The target is an archaeal Fido domain-containing protein. The site is a mostly helical surface where hydrophobic side chains lie among polar and charged ones, and the binder is a nanobody. None of these binders has been made or tested, so every structure and binding effect here is a prediction.

Target sequence: MTRVAINKRLGGSVLNQGAVDFLITKIESTISKKDYRRQIATISAILWYEIVRGHPFVDGNKRTATETMKLFLKQNNFKLNTPLSGLVYISLKIANNEIVYSELIEWIYRRLEHGNV

Starting nanobody: QVQLQESGGGLVQAGGSLRLSCTTSGFENPNMIYSWFRQAPGEEREFVGAIITEIGVIYYADSVKGRFTISRDNAKNTFYLQMNSLKTEDTAVYYCAALSLQIRGGGSRRYWGQGTQVTVSS

Residues are numbered sequentially along each chain, without an antibody scheme. Target residues are always identified as such, and all others belong to the binder. Each mutant is made from, and compared with, the incumbent, the best design so far.

## I55S, V57S and I103T

What happens when I55S, V57S and I103T turn hydrophobic side chains into small polar ones? The modelled interface deteriorates sharply. In the incumbent's CDR2, I55 rests on target T68 and L71, and V57 on target T64. In CDR3, I103 nestles among target I31, Y36, I43, F72 and N76. The mutant has no reliable pose, plausibly because so much nonpolar surface disappears at once.

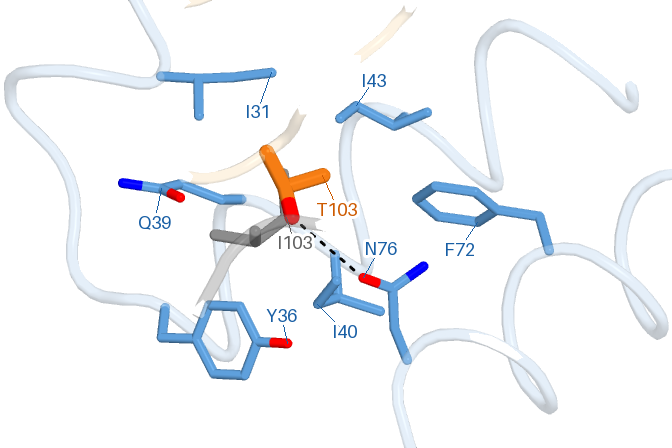
I103T beside target Y36, I43, F72 and N76, with the old side chain gray, the new one orange and target residues blue. Dashes in these pictures mark polar contacts in a single prediction; the discussion ignores those that don't recur across predictions.

## N31T, V57K and R110E

How does the design take N31T, V57K and R110E? It ranks far worse. N31 in CDR1 originally touches target L71 and Q75, V57 meets target T64, and R110 in CDR3 forms a salt bridge with target E28. A glutamate at 110 could repel that partner, but the mutant's placement is uncertain and any of the edits may contribute.

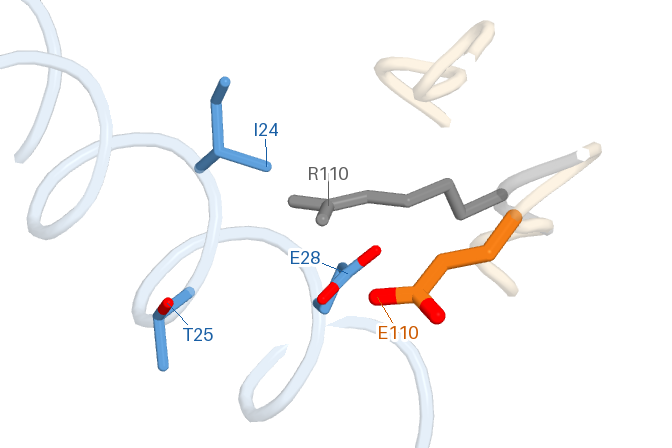
R110E, laid onto the incumbent's pose, near target I24, T25 and E28.

## N29S, E54N and S108L

What follows from one edit in each CDR, namely N29S, E54N and S108L? The mutant comes out behind in the prediction. Beforehand, E54 lies against target L71, while N29 only grazes target Q75 and S108 only grazes target I31. With no dependable new pose, the contacts cannot explain the loss.

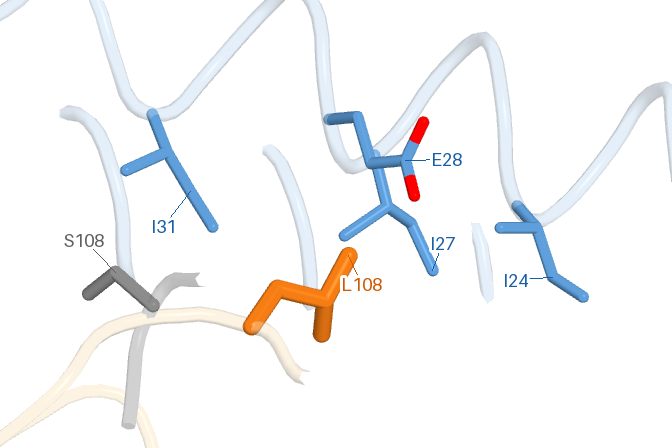
S108L near target I24, I27, E28 and I31.

## I33P

Does I33P in CDR1 make a difference? It is inferior by the score. I33 has no consistent target contact, yet the proline mutant cannot be placed with confidence. Proline restricts the backbone and lacks an amide hydrogen, so it may disturb the shape that presents neighbouring residues.

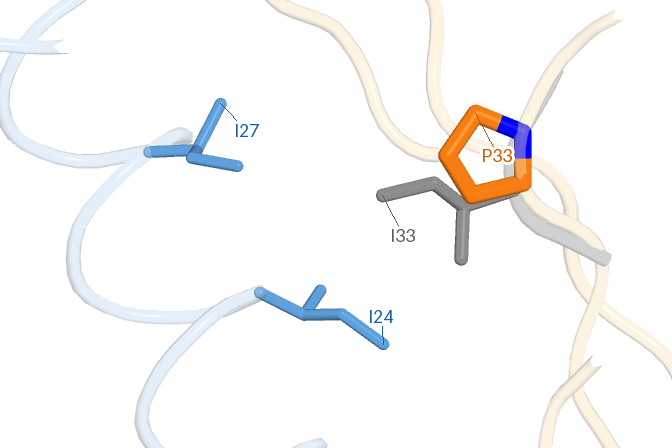
I33P, superposed on the incumbent's pose, with target I24 and I27.

## N31L

And if N31L replaces an amide with a similarly sized hydrocarbon? The modelled interface improves, and this mutant becomes the incumbent. Where N31 touches target L71 and Q75, L31 packs against target L71 and F72 and makes a backbone hydrogen bond to target Q75. Leucine probably suits that nonpolar pair better. The pose also shifts: A61 reaches target Q17 and L101 gains a backbone hydrogen bond to target Q75, while V57 leaves target T64.

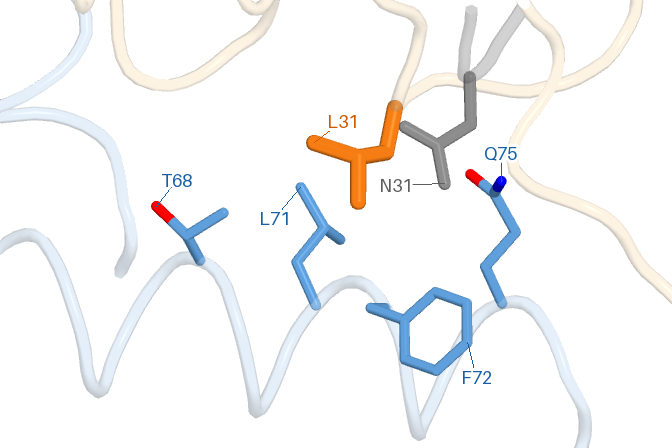
N31L among target T68, L71, F72 and Q75.

## P30D

What does P30D do next door? The ranking is essentially unchanged, and the incumbent stays. P30 rests against target Q75, which the aspartate only brushes in a shifted pose. This suggests that the proline's contact contributes little.

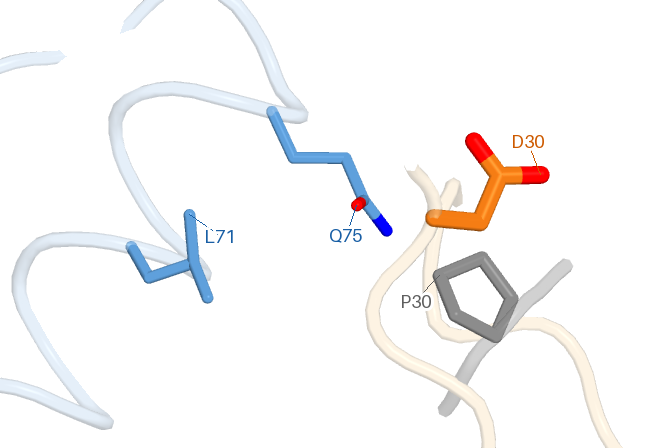
P30D beside target L71 and Q75.

## I103H

How does CDR3 respond to I103H? The mutant ranks far worse. I103 sits in a largely hydrophobic pocket of target I31, Y36, I40, I43 and F72, with a backbone hydrogen bond to target N76. Histidine yields no trustworthy pose. Its flat, polar ring probably fits poorly where a branched hydrocarbon sits well.

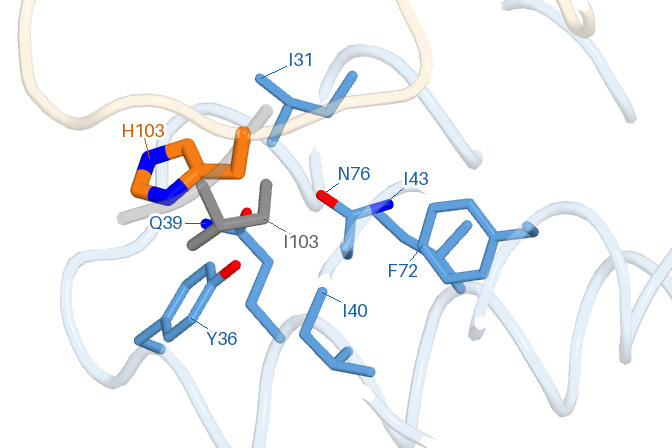
I103H with target I31, Y36, I40, I43, F72 and N76.

## I55T, Q102N and S108L

Where do I55T, Q102N and S108L leave the design? It comes out ahead in the prediction, and all three edits are carried forward. T55 keeps isoleucine's contact with target T68, adds a hydrogen bond to it and reaches target E67. L108 extends serine's contact with target I31 to target I27, while residue 102 still only skims target Q75 and N76. As the pose shifts, V57 meets target I51.

A hydroxyl by a polar patch and a leucine by two isoleucines both make chemical sense, but neither can take sole credit. S108L also appears in an earlier mutant that ranks worse.

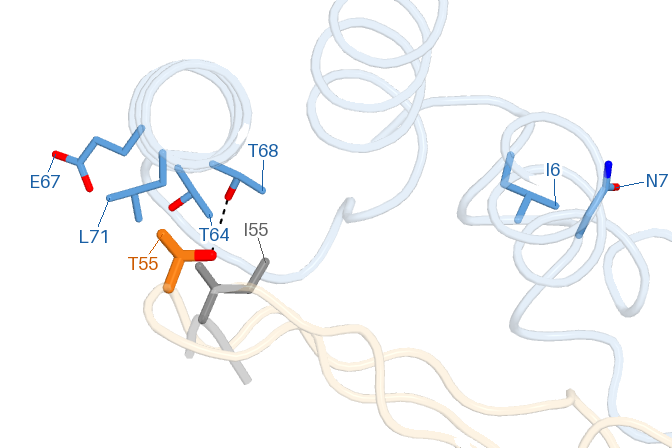
I55T near target T64, E67, T68 and L71.

## L31M, V57T and Y59M

What comes of L31M, V57T and Y59M? The result is far inferior by the score. M31 retains leucine's contacts and adds target T68. In CDR2, however, V57's packing against target I51 and H55 gives way to glancing contacts, and M59 loses tyrosine's hold on target L23 and H55. These CDR2 losses seem the likelier cause, though neither is isolated.

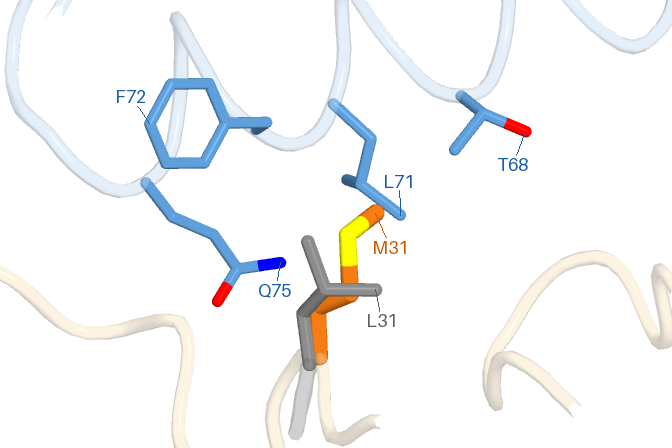
L31M beside target T68, L71, F72 and Q75.

## L31S, Y59L and L101I

How about L31S and Y59L together with L101I? The modelled interface deteriorates greatly, leaving no credible pose. In the incumbent, L31 and L101 both lean on target F72, L101 makes backbone hydrogen bonds to target Q75 and N76, and Y59 covers target L23 and H55. Shrinking one side chain, removing a ring and moving a branch point may disrupt both patches.

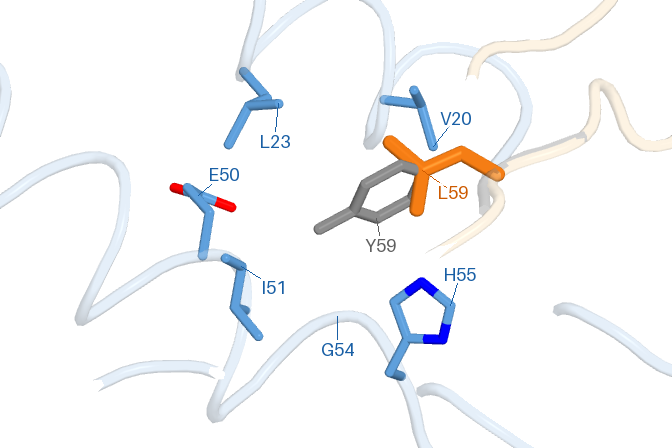
Y59L, laid onto the incumbent's pose, near target V20, L23, I51 and H55.

## I103V

Does trimming one carbon with I103V matter? The mutant ranks about level, so the incumbent remains. Valine keeps target Y36, I40 and F72 and the backbone hydrogen bond to target N76, trading target I43 for Q39. Set beside the histidine result, this suggests that the pocket favors a branched hydrocarbon but allows some variation in length.

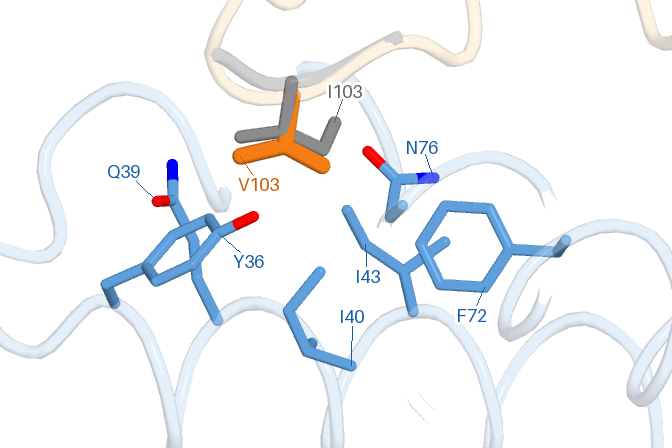
I103V among target Y36, Q39, I40, I43, F72 and N76.

## N29R, L31Y and Y59V

What if N29R and L31Y enlarge CDR1 side chains while Y59V shrinks one in CDR2? The mutant falls far behind in the prediction, and its pose is unresolved. Before the edits, N29 touches target Q75, L31 fits against target L71 and F72, and Y59 reaches target L23 and H55. Crowding in CDR1 or a gap beneath position 59 could each be responsible.

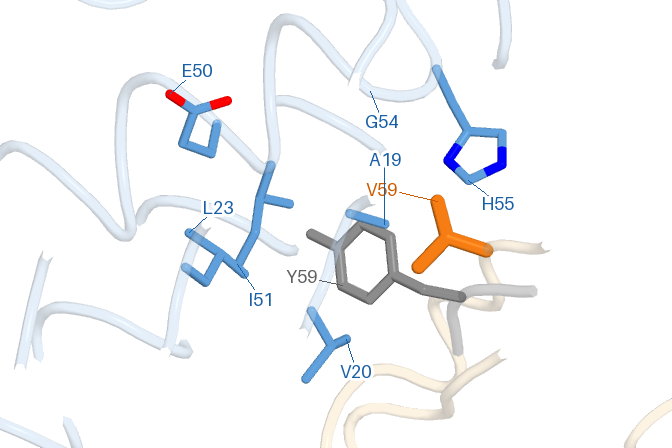
Y59V with target V20, L23, I51 and H55.

## P30N, L31M and T55V

How do P30N, L31M and T55V fare? They rank worse. Position 30 stays peripheral, and M31 again adds target T68. Valine resembles threonine in shape but lacks its hydroxyl, and position 55 loses both the hydrogen bond to target T68 and contact with target E67. That may matter, although I103 also loses packing against target F72 and N76.

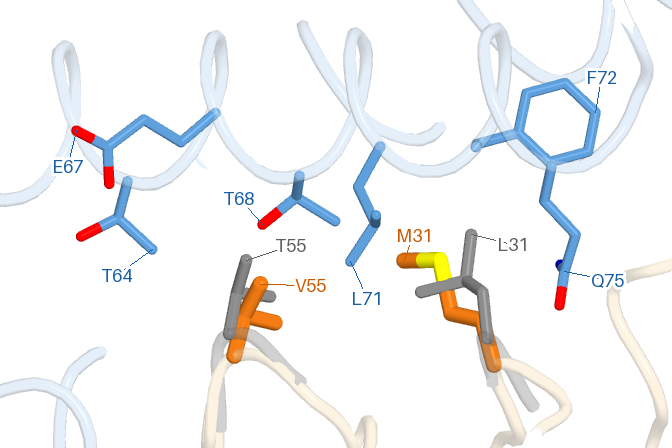
L31M and T55V near target E67, T68, L71, F72 and Q75.

## N29S, V57H and I58Y

What is the effect of N29S, V57H and I58Y? The modelled interface deteriorates. S29 retains only a faint contact with target Q75, H57 keeps target H55 but exchanges target I51 for T64, and Y58 loses isoleucine's backbone hydrogen bond to target H55. The unedited T55 also loses its hydrogen bond to target T68, suggesting that the larger rings unsettle CDR2.

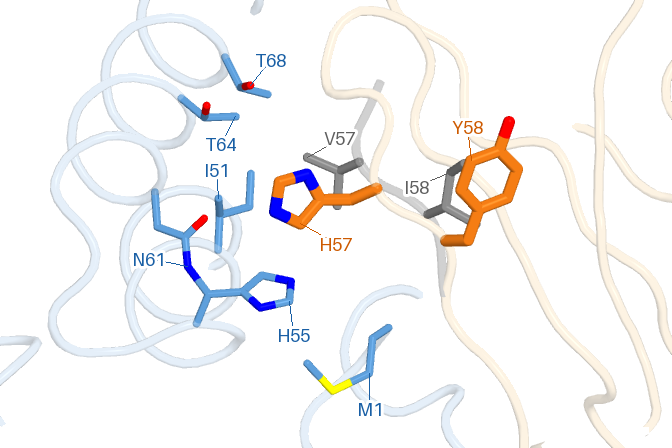
V57H and I58Y with target I51, H55, T64 and T68.

## I52F

What does an aromatic ring bring to CDR2 in I52F? This mutant is inferior by the score. I52 scarcely reaches target L23, I51 and T68, whereas phenylalanine packs against target L23, L47 and T68. Meanwhile T55 loses target E67 and N29 loses target Q75, though other contacts form. The contacts do not clearly explain the outcome, and added packing evidently guarantees nothing.

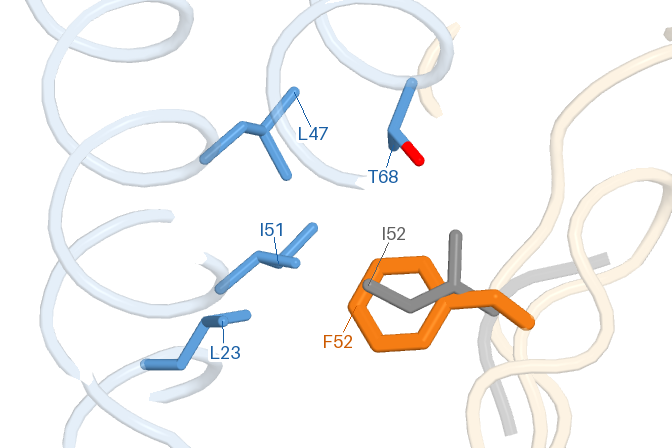
I52F among target L23, L47, I51 and T68.

## L31T, Y59W and N102A

Which way do L31T, Y59W and N102A move the design? It ranks much worse. T31 hydrogen-bonds to target Q75 but gives up leucine's packing against target L71 and F72. W59 keeps target H55 while exchanging target L23 for A19 and V20, and position 102 remains marginal. Lost hydrophobic contact at 31 fits the earlier benefit of N31L, although the other edits may share the blame.

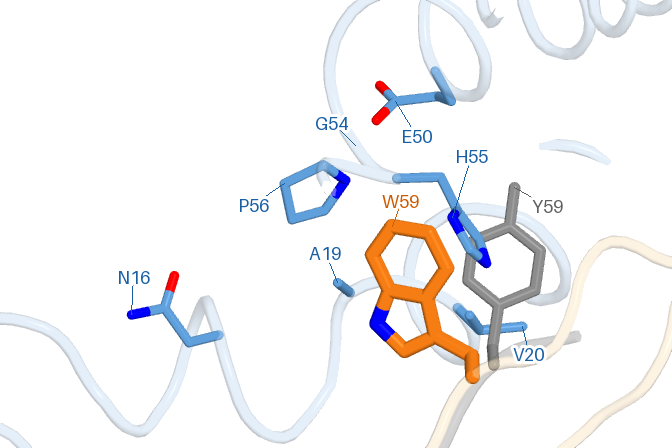
Y59W near target A19, V20, G54 and H55.

## V57I

What does one extra carbon do in V57I? The mutant comes out behind in the prediction. Valine touches target I51 and H55, but isoleucine keeps only the former. The pose shifts, and T55 loses target E67 and its hydrogen bond to target T68. Space here appears limited, so that even a small addition can displace a neighbour.

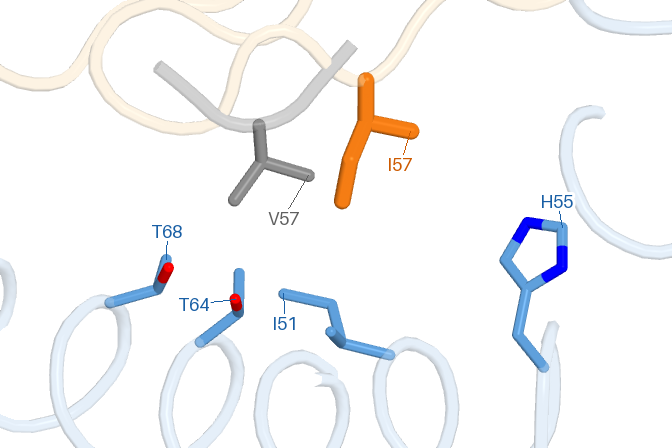
V57I beside target I51, H55, T64 and T68.

## P30N, I52S and R104L

How does the combination of P30N, I52S and R104L compare? It is far inferior by the score. In the incumbent, P30 and I52 make only light contact, while R104 lies against target Y36. Arginine can stack on an aromatic ring as leucine cannot, and I52 may support CDR2. With no reliable pose for the mutant, both explanations remain guesses.

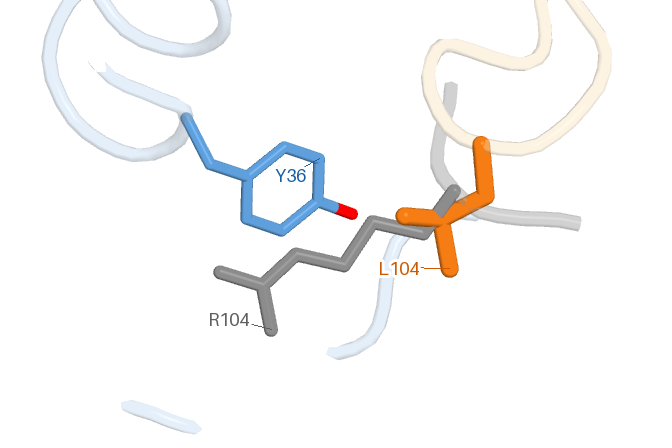
R104L beside target Y36.

## P30D, N102R and I103V

What happens when P30D and I103V return alongside N102R? The modelled interface improves, and the mutant becomes the incumbent. N102 only brushes target Q75 and N76, whereas R102 packs against target Q75 and forms hydrogen bonds with it that involve the backbones. D30 stays peripheral, and V103 holds the pocket apart from target I43. Since P30D and I103V are each about neutral alone, the former in an earlier design, N102R is the likeliest contributor, though it is never tried by itself.

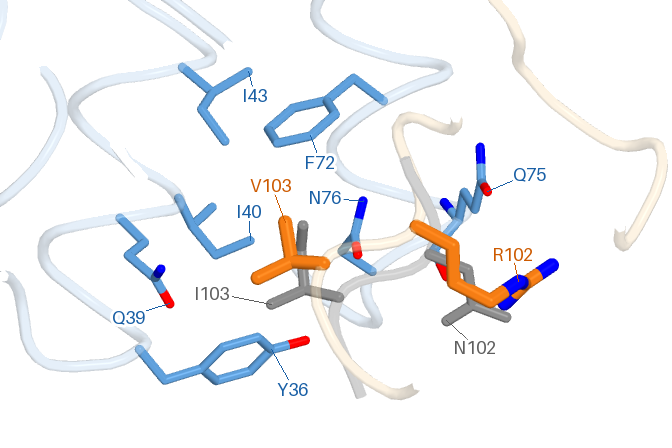
I103V and N102R with target Y36, I40, F72, Q75 and N76.

## What the target favors

That mutant is the best design overall. It carries P30D, N31L, I55T, Q102R (by way of asparagine), I103V and S108L, ranks far better than the start, and has a confidently predicted interface.

Final sequence: QVQLQESGGGLVQAGGSLRLSCTTSGFENDLMIYSWFRQAPGEEREFVGAIITETGVIYYADSVKGRFTISRDNAKNTFYLQMNSLKTEDTAVYYCAALSLRVRGGGLRRYWGQGTQVTVSS

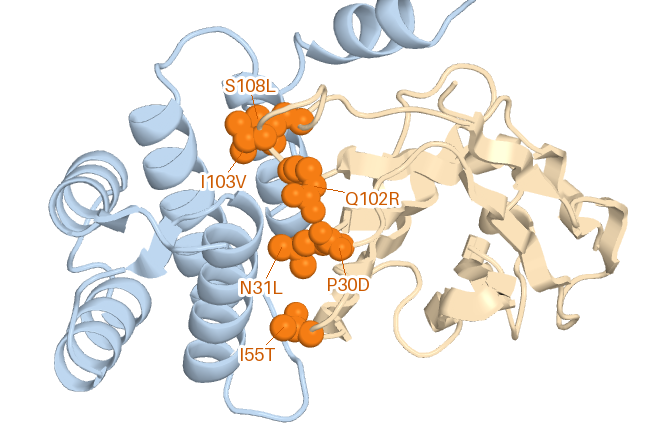
The whole final complex, with the target pale blue, the binder pale orange and side chains that differ from the start as orange spheres.

The predictions favor aliphatic side chains around target F72: leucine at 31, which also covers target L71, leucine at 101, and isoleucine or valine at 103 beside target Y36 and I40. In the final model, L99 and L108 extend this nonpolar surface over target I27, I31 and I43, while I33 meets target I24 and framework F47 meets target V20 and D21. In CDR2, the preferred combination is threonine at 55 to hydrogen-bond with target T68, compact valine at 57 against target I51, and tyrosine at 59, which ends up against target V20.

Polar contacts border this packing. The backbones of 101 and 103 bond to target N76, and arginines at 102, 104 and 110 engage target Q75, Y36 and E28, respectively.

The predictions disfavor histidine at 103, proline at 33, and extra bulk at 52 or 57. Replacing Y59, putting a small polar residue at 31 and reversing the charge at 110 also look risky, although that evidence comes only from mutants with several edits.